Reading a nanobody interface on a Crp-type protein

The target is a Crp-type helix-turn-helix domain protein from Streptomycetaceae, possibly just one domain of it. The site combines a largely nonpolar helical surface with an extended loop and several acidic side chains.

Target sequence: MMLYSSTALWSILPDLDLPPATMRVLARLQSVQQPGGLIVESQVDMAGALGLSQVTVSRSMRTLRERNLVIGPRGAKRLHPLIAGYASSEDYERAAIEAVRRDDIPDITVPLYVQPPPRVGHAPPLSAVS

Starting nanobody: QVQLQQSGGGLVQAGGSLRLSCAASGRTGSILATGWFRQAPGKEREFVGGIRRIISSTTYADSVRGRFTISRDDAKATVYLQMNSLKPEDTAVYYCATSNRFRGYYNPSDYDIWGQGTQVTVSS

Predicted starting complex, target first:
């Protein structure tokens, strides 16, 4: 099925600072979504498709929910309206307007800081002084 | 993180125009919204207008709608406030602020990083 999708996810993805497994789970959700971001694939099936443990998928889904990239109750989970795919551009525009106006649609945020990459066997980083 | 540098304020006659700039540096990819606020002496800081990154929408306070325009230059990581048909009641210190949240356009508490402020004075 062909879906209309905006570039919104791609515009923020570099700065979301998602763990690699979480990025793979997010990409899977994008590929298997039904119109409006609806996700019917189980975590068990997703884990099998990605070659990940069920614990890793569950942890990844928790991260995506904490960032409001996945919303809705467990039985009706979906991608956030701003990053979901739709049958038409008109459907996207309607969903984007609703995401701005409705308080019951959670907000998307980008972290204010990025955790530094791990150092190989090093002591904690030195503090900046100036 | 993100630093904001404002420019473009000053003194102008009623009916005149002025353009304010808000240049961002640092981790500018974290900016999902930029807002303009103003504060006149003895008054609370009030929302002037804002621009969202993801859907590129602009919103304005009723008092400035039709006179002020917000635009964004992504290459310069800069947001502009074009102020036309200025009135003495527009006199205030103007602040830009940025948010890592998609919503929360109107409340100062939804903005994390603030510019230093610039005085705009409109004389009769």
């Amino acid at each position: 099925m062909m879906l209309y999708s905006s570039t919104a996810l791609w515009s923020i993805l570099p700065d979301l600072d998602l763990p690699p497994a979480t990025m793979r789970v997010l990409a899977r959700l994008q590929s298997v979504q039904q119109p409006g971001g609806l996700i019917v694939e189980s975590q068990v099936d997703m884990a099998g498709a990605l070659g990940l443990s069920q614990v890793t998928v569950s942890r990844s889904m928790r991260t995506l929910r904490e960032r409001n990239l996945v919303i809705g109750p467990r039985g009706a989970k979906r991608l956030h309206p701003l990053i979901a795919g739709y049958a038409s551009s008109e459907d996207y525009e309607r969903a984007a307007i609703e995401a701005v106006r409705r308080d019951d649609i959670p907000d998307i945020t980008v972290p204010l800081y990025v955790q530094p990459p791990p150092r190989v066997g090093h002591a904690p980083p030195l503090s900046a002084v100036s | 993180q993100v630093q904001l540098q404002q420019s473009g304020g000053g003194l102008v006659q009623a009916g005149g125009s002025l353009r304010l700039s808000c240049a961002a540096s640092g981790r500018t990819g974290s900016i999902l919204a930029t807002g303009w606020f103003r504060q006149a002496p003895g008054k609370e800081r009030e929302f002037v207008g804002g621009i969202r990154r993801i859907i590129s929408s602009t919103t304005y306070a009723d008092s400035v709608r039709g006179r002020f325009t917000i635009s964004r230059d992504d290459a310069k990581a800069t947001v502009y406030l074009q102020m036309n048909s200025l009135k003495p009641e527009d006199t205030a210190v103007y602040y830009c602020a940025t948010s890592n949240r998609f919503r929360g356009y109107y409340n100062p508490s939804d903005y994390d990083i603030w510019g230093q402020g610039t005085q705009v004075t409109v004389s009769s």

Numbering is sequential along each chain and follows no antibody scheme. Nothing here has been measured: structures and binding outcomes alike are predictions. Each mutant is built on the best design so far, called the reference, and compared with it.

Lysine in place of Arg103, in CDR3, likely favors complex formation. The arginine hydrogen-bonds to the backbone of target Ala99, Arg102 and Ile105. Lysine gives up the Ala99 bond, keeps the others and its hold on target Asp107, and gains packing against target Val100. Its smaller charged tip may fit more comfortably. This mutant becomes the reference.

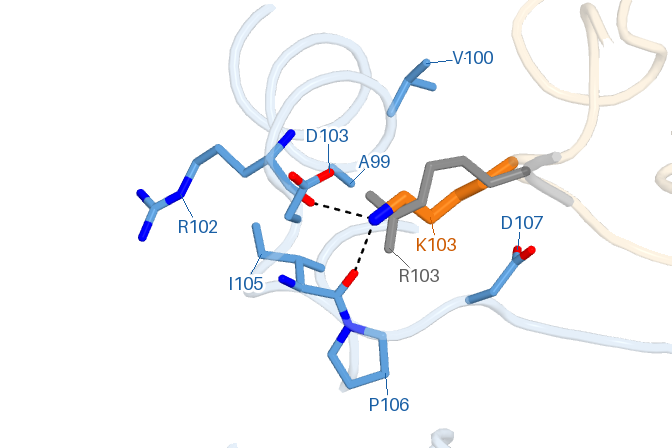
Lysine (orange) in place of Arg103 (gray), with target residues including Val100, Arg102, Ile105 and Asp107 in blue. Only one of the repeated predictions is pictured each time, with dashes for its possible hydrogen bonds; the text goes by what most predictions agree on, which may be fewer bonds.

Introduced into CDR2, asparagine in place of Arg52 is a large predicted setback. The arginine lies against target Val100, which the shorter asparagine apparently cannot reach. Binder Phe102 also loses its backbone bond to target Ile108, so Arg52 may help seat CDR3.

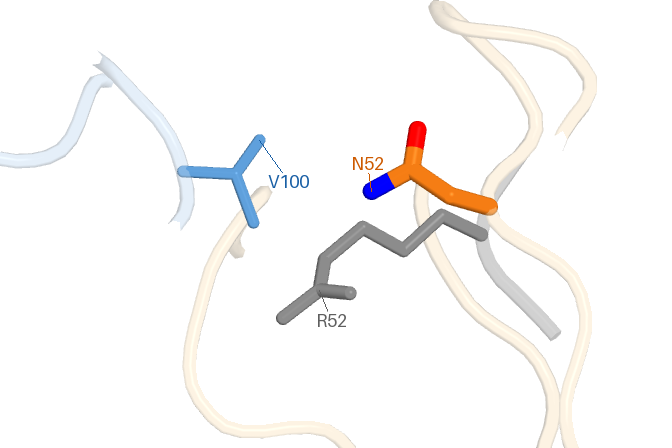
Asparagine in place of Arg52, with target Val100.

The predicted effect of threonine in place of Asn100, tryptophan in place of Phe102 and tyrosine in place of Lys103 is a large reduction in binding. The original CDR3 residues hydrogen-bond along the target loop, and the mutant cannot be placed reliably. Crowding is plausible, but no single mutation can be blamed.

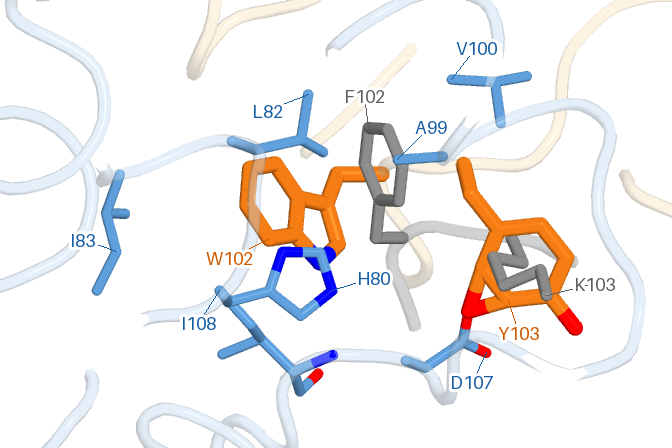
Tryptophan in place of Phe102 and tyrosine in place of Lys103, with target Leu82, Val100, Asp107 and Ile108.

Tryptophan in place of Ile54, histidine in place of Phe102 and serine in place of Lys103 give a much worse predicted binder. It docks differently. CDR2 position 54 leaves target Ala8, and its tryptophan settles against target Leu82, taking over the backbone bond to target Ile108. The nonpolar patch seems to recruit another large ring once phenylalanine is gone. Binder His102 rests on target Ala8 and Leu82, while Ser103 hardly engages.

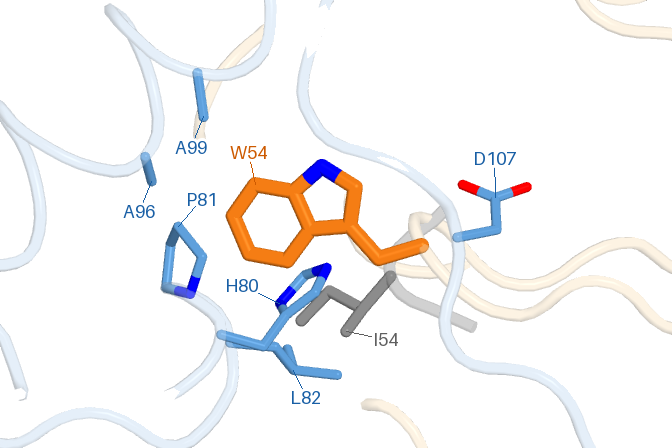
Tryptophan in place of Ile54, the old binder overlaid on the new pose, with target His80, Leu82 and Ala99.

Carrying tryptophan in place of Asn100, the nanobody is expected to bind worse than the reference. The ring still contacts target Val110 and Leu112, but the hydrogen bonds to Val110 disappear and the pose shifts. Bulk seems a poor substitute for backbone pairing.

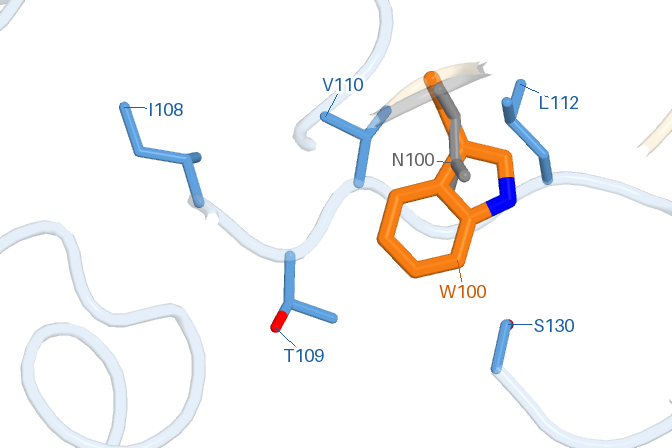
Tryptophan in place of Asn100, the old binder overlaid on the new pose, with target Val110 and Leu112.

With arginine in place of Ser56, lysine in place of Tyr105 and asparagine in place of Asp112, predicted binding is enhanced. In CDR3, Lys105 forms a salt bridge to target Asp103 where tyrosine had no lasting contact, and position 112 stays against target Leu112. CDR2 position 56 remains unengaged. Each mutation makes the binder more positive, which may suit the nearby acids, and all are carried forward.

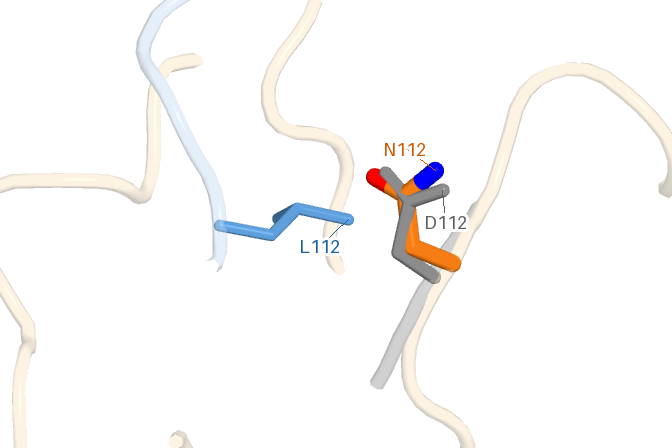
Asparagine in place of Asp112, with target Leu112.

Alanine in place of Ser30, serine in place of Arg52 and threonine in place of Asn112 likely disfavor complex formation strongly. CDR1 position 30 stays marginal, and binder Thr112 only grazes target Leu112. Shortening position 52 again coincides with losing its contact with target Val100 and the bond from binder Phe102 to target Ileu108's backbone, making it the chief suspect.

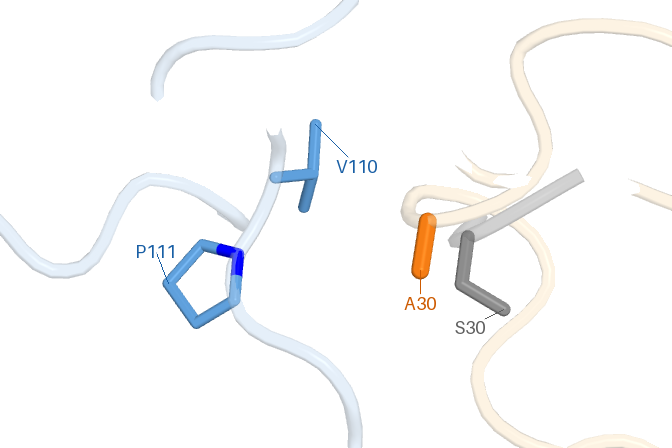
Alanine in place of Ser30, with target Val110 and Pro111.

Introduced together, arginine in place of Leu32, tyrosine in place of Arg101 and leucine in place of Asn112 are a major predicted setback. No dependable pose emerges. In the reference, Leu32 of CDR1 rests on target Val110 and Arg101 of CDR3 pairs with target Asp107, so the mutant may both put charge on a nonpolar contact and remove it from a useful one.

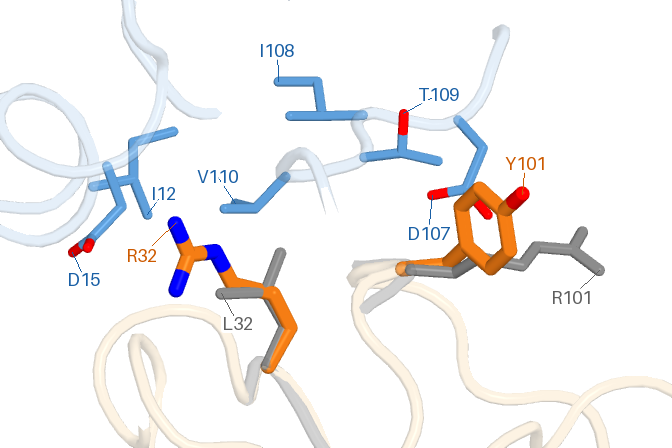
Tyrosine in place of Arg101 and arginine in place of Leu32, overlaid on the earlier pose, with target Asp107 and Val110.

The computed effect of leucine in place of Arg27, arginine in place of Gly29 and tyrosine in place of Asn112 is a steep reduction in binding. CDR1 loses the salt bridge and backbone bonds made by Arg27 around target Asp15 and Pro111, and its new arginine merely brushes target Ser11 and Pro14. The tyrosine still meets target Leu112, but the pose shifts and binder Asn100 loses its backbone pairing.

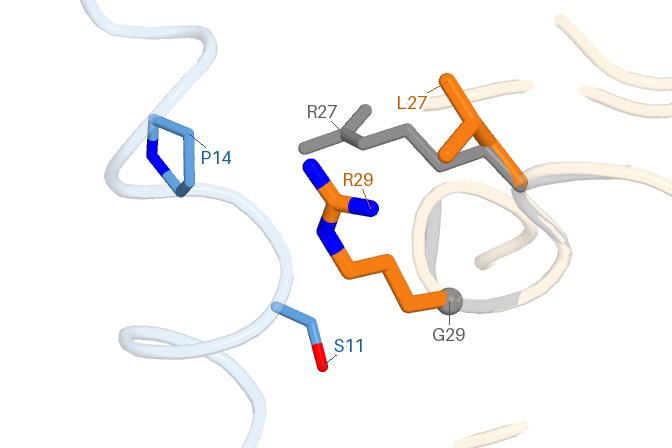
Leucine in place of Arg27 and arginine in place of Gly29, the old binder overlaid on the new pose, with target Ser11 and Pro14.

Valine in place of Arg27, aspartate in place of Ser30 and histidine in place of Lys103 make a far worse predicted binder. CDR1 finds contacts at target Leu112 and Tyr113, but position 27 no longer bridges to target Asp15. Histidine holds target Asp107 yet misses the backbone that lysine reached. The new contacts apparently do not compensate.

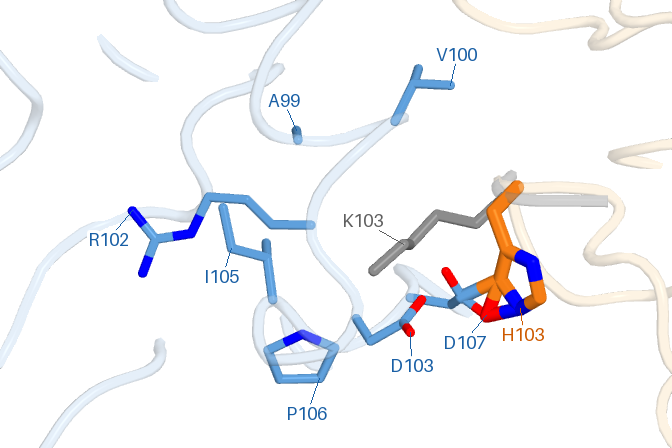
Histidine in place of Lys103, with target Arg102, Ile105 and Asp107.

Carrying threonine in place of Ser30, valine in place of Ile54 and glycine in place of Ser57, the nanobody is predicted to bind better. Threonine, a methyl larger, turns a glancing contact into packing against target Asp15 and Val110. Position 54 moves from target Ala8 to Leu82. Glycine, like the serine, makes no stable contact, though neighboring Arg56 now bridges to target Glu93. The credit cannot be divided, and the whole set enters the reference.

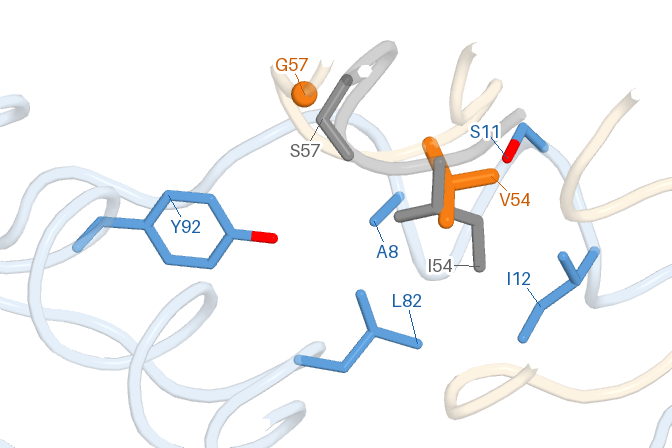
Valine in place of Ile54 and glycine in place of Ser57, with target Ala8, Leu82 and Tyr92.

With glutamate in place of Arg27, glutamine in place of Asn100 and tyrosine in place of Phe102, modelled binding is sharply reduced. There is no trustworthy pose to inspect. Glutamate could repel target Asp15, while the seemingly conservative CDR3 mutations could disturb a close fit.

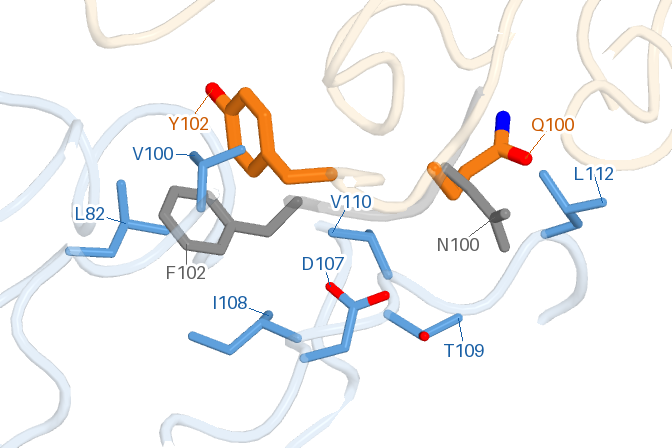
Tyrosine in place of Phe102 and glutamine in place of Asn100, overlaid on the earlier pose, with target Leu82, Ile108 and Val110.

Phenylalanine in place of Ile55, in CDR2, likely disfavors complex formation considerably. The ring keeps isoleucine's contact with target Ala96 and adds Ile97, but binder Arg56 loses its bridge to target Glu93. That may contribute, though the contacts hardly explain so large a drop.

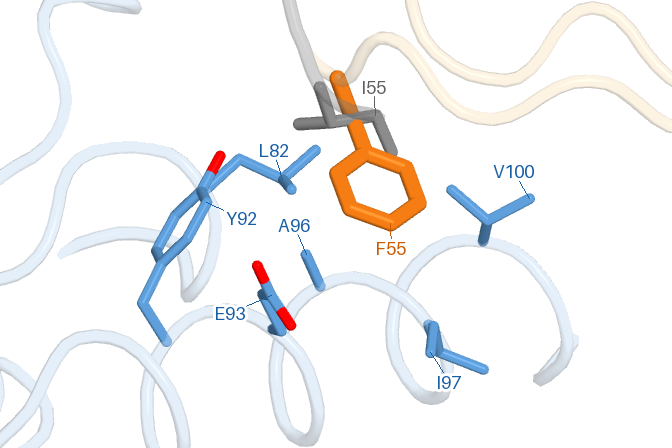
Phenylalanine in place of Ile55, with target Glu93, Ala96 and Ile97.

Introduced together, tyrosine in place of Gly29, methionine in place of Phe102 and glutamate in place of Lys103 are a severe predicted setback. The complex cannot be modelled with confidence. CDR1 gains bulk where glycine skimmed the target, CDR3 loses its well-packed ring, and glutamate would probably face target Asp107 and backbone carbonyls, both unwelcoming to an acid.

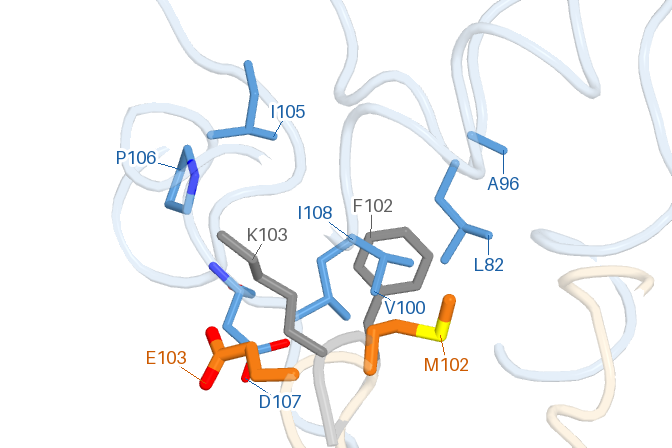
Methionine in place of Phe102 and glutamate in place of Lys103, overlaid on the earlier pose, with target Leu82, Val100 and Asp107.

The expected effect of methionine in place of Lys103 is a large reduction in binding. In a shifted pose, methionine packs broadly, reaching target His80 and Leu82, but cannot donate hydrogen bonds to the backbone of target Arg102 and Ile105. This single mutation suggests that lysine's charged tip matters more than extra nonpolar contact.

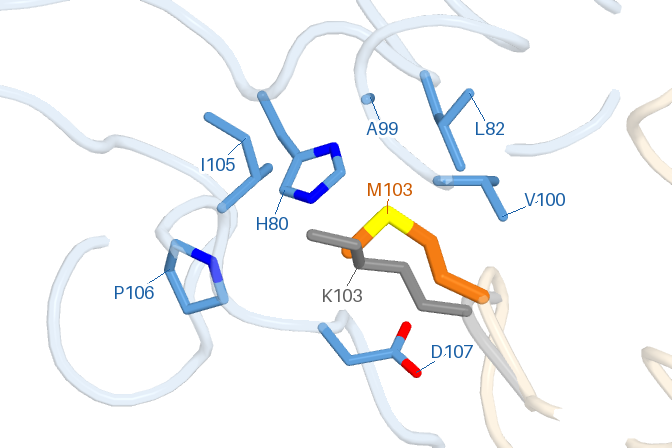
Methionine in place of Lys103, the old binder overlaid on the new pose, with target His80, Leu82, Ile105 and Asp107.

Glutamine in place of Asn100 and arginine in place of both Phe102 and Lys103 yield a much poorer predicted binder. No convincing pose is found. Arginine at 103 docked in the starting design, so suspicion falls on the other mutations, especially the charge brought to phenylalanine's nonpolar seat.

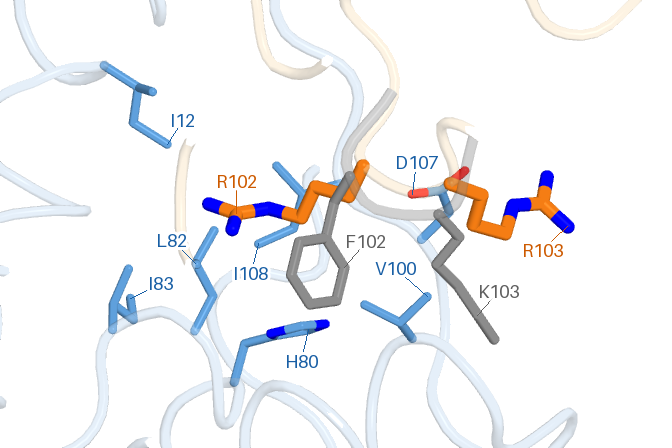
Arginine in place of Phe102 and Lys103, overlaid on the earlier pose, with target Leu82, Val100 and Asp107.

Carrying alanine in place of Arg101, the nanobody is predicted to bind worse than the reference. Alanine still touches target Asp107 but cannot form the salt bridge, which probably accounts for the loss.

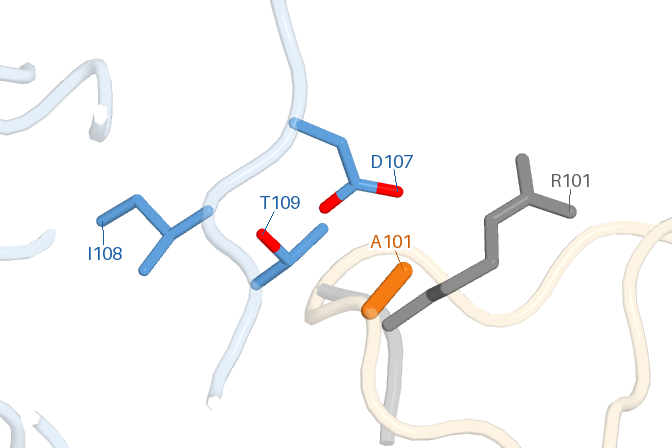
Alanine in place of Arg101, with target Asp107, Ile108 and Thr109.

The best design combines Thr30, Val54, Arg56, Gly57, Lys103, Lys105 and Asn112. It is predicted to bind far better than the starting nanobody, with a confidently modelled interface.

Final sequence: QVQLQQSGGGLVQAGGSLRLSCAASGRTGTILATGWFRQAPGKEREFVGGIRRVIRGTTYADSVRGRFTISRDDAKATVYLQMNSLKPEDTAVYYCATSNRFKGKYNPSDYNIWGQGTQVTVSS

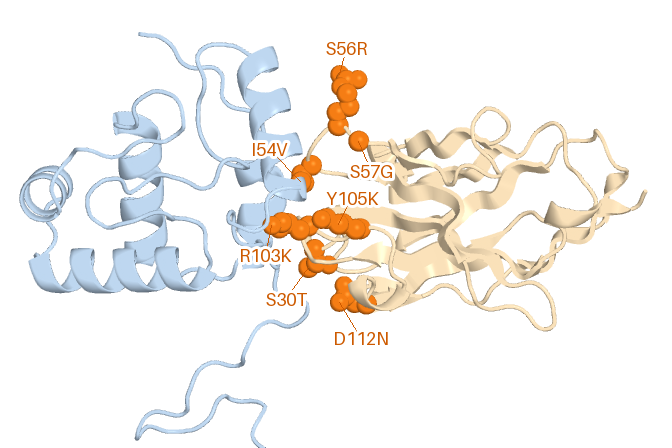
The final complex, with the target pale blue, the binder pale orange and side chains that differ from the start as orange spheres.

The predictions favor a binder whose CDR3 hydrogen-bonds along the target's extended loop. That means asparagine at 100 to pair with target Val110, arginine at 101 for target Asp107, phenylalanine at 102 for the patch around target Leu82, Val100 and Ile108, and lysine at 103 for the loop's backbone. Around this core they favor arginines at binder positions 27 and 56, facing target Asp15 and Glu93, and at 52, lying against target Val100. Modest side chains at 30, 32, 54 and 55 supply further packing. The predictions argue against shortening position 52, removing positive charge from 101, 103 and probably 27, or putting large rings at 55 or 100. Extra packing here tends not to repay lost hydrogen bonds and salt bridges.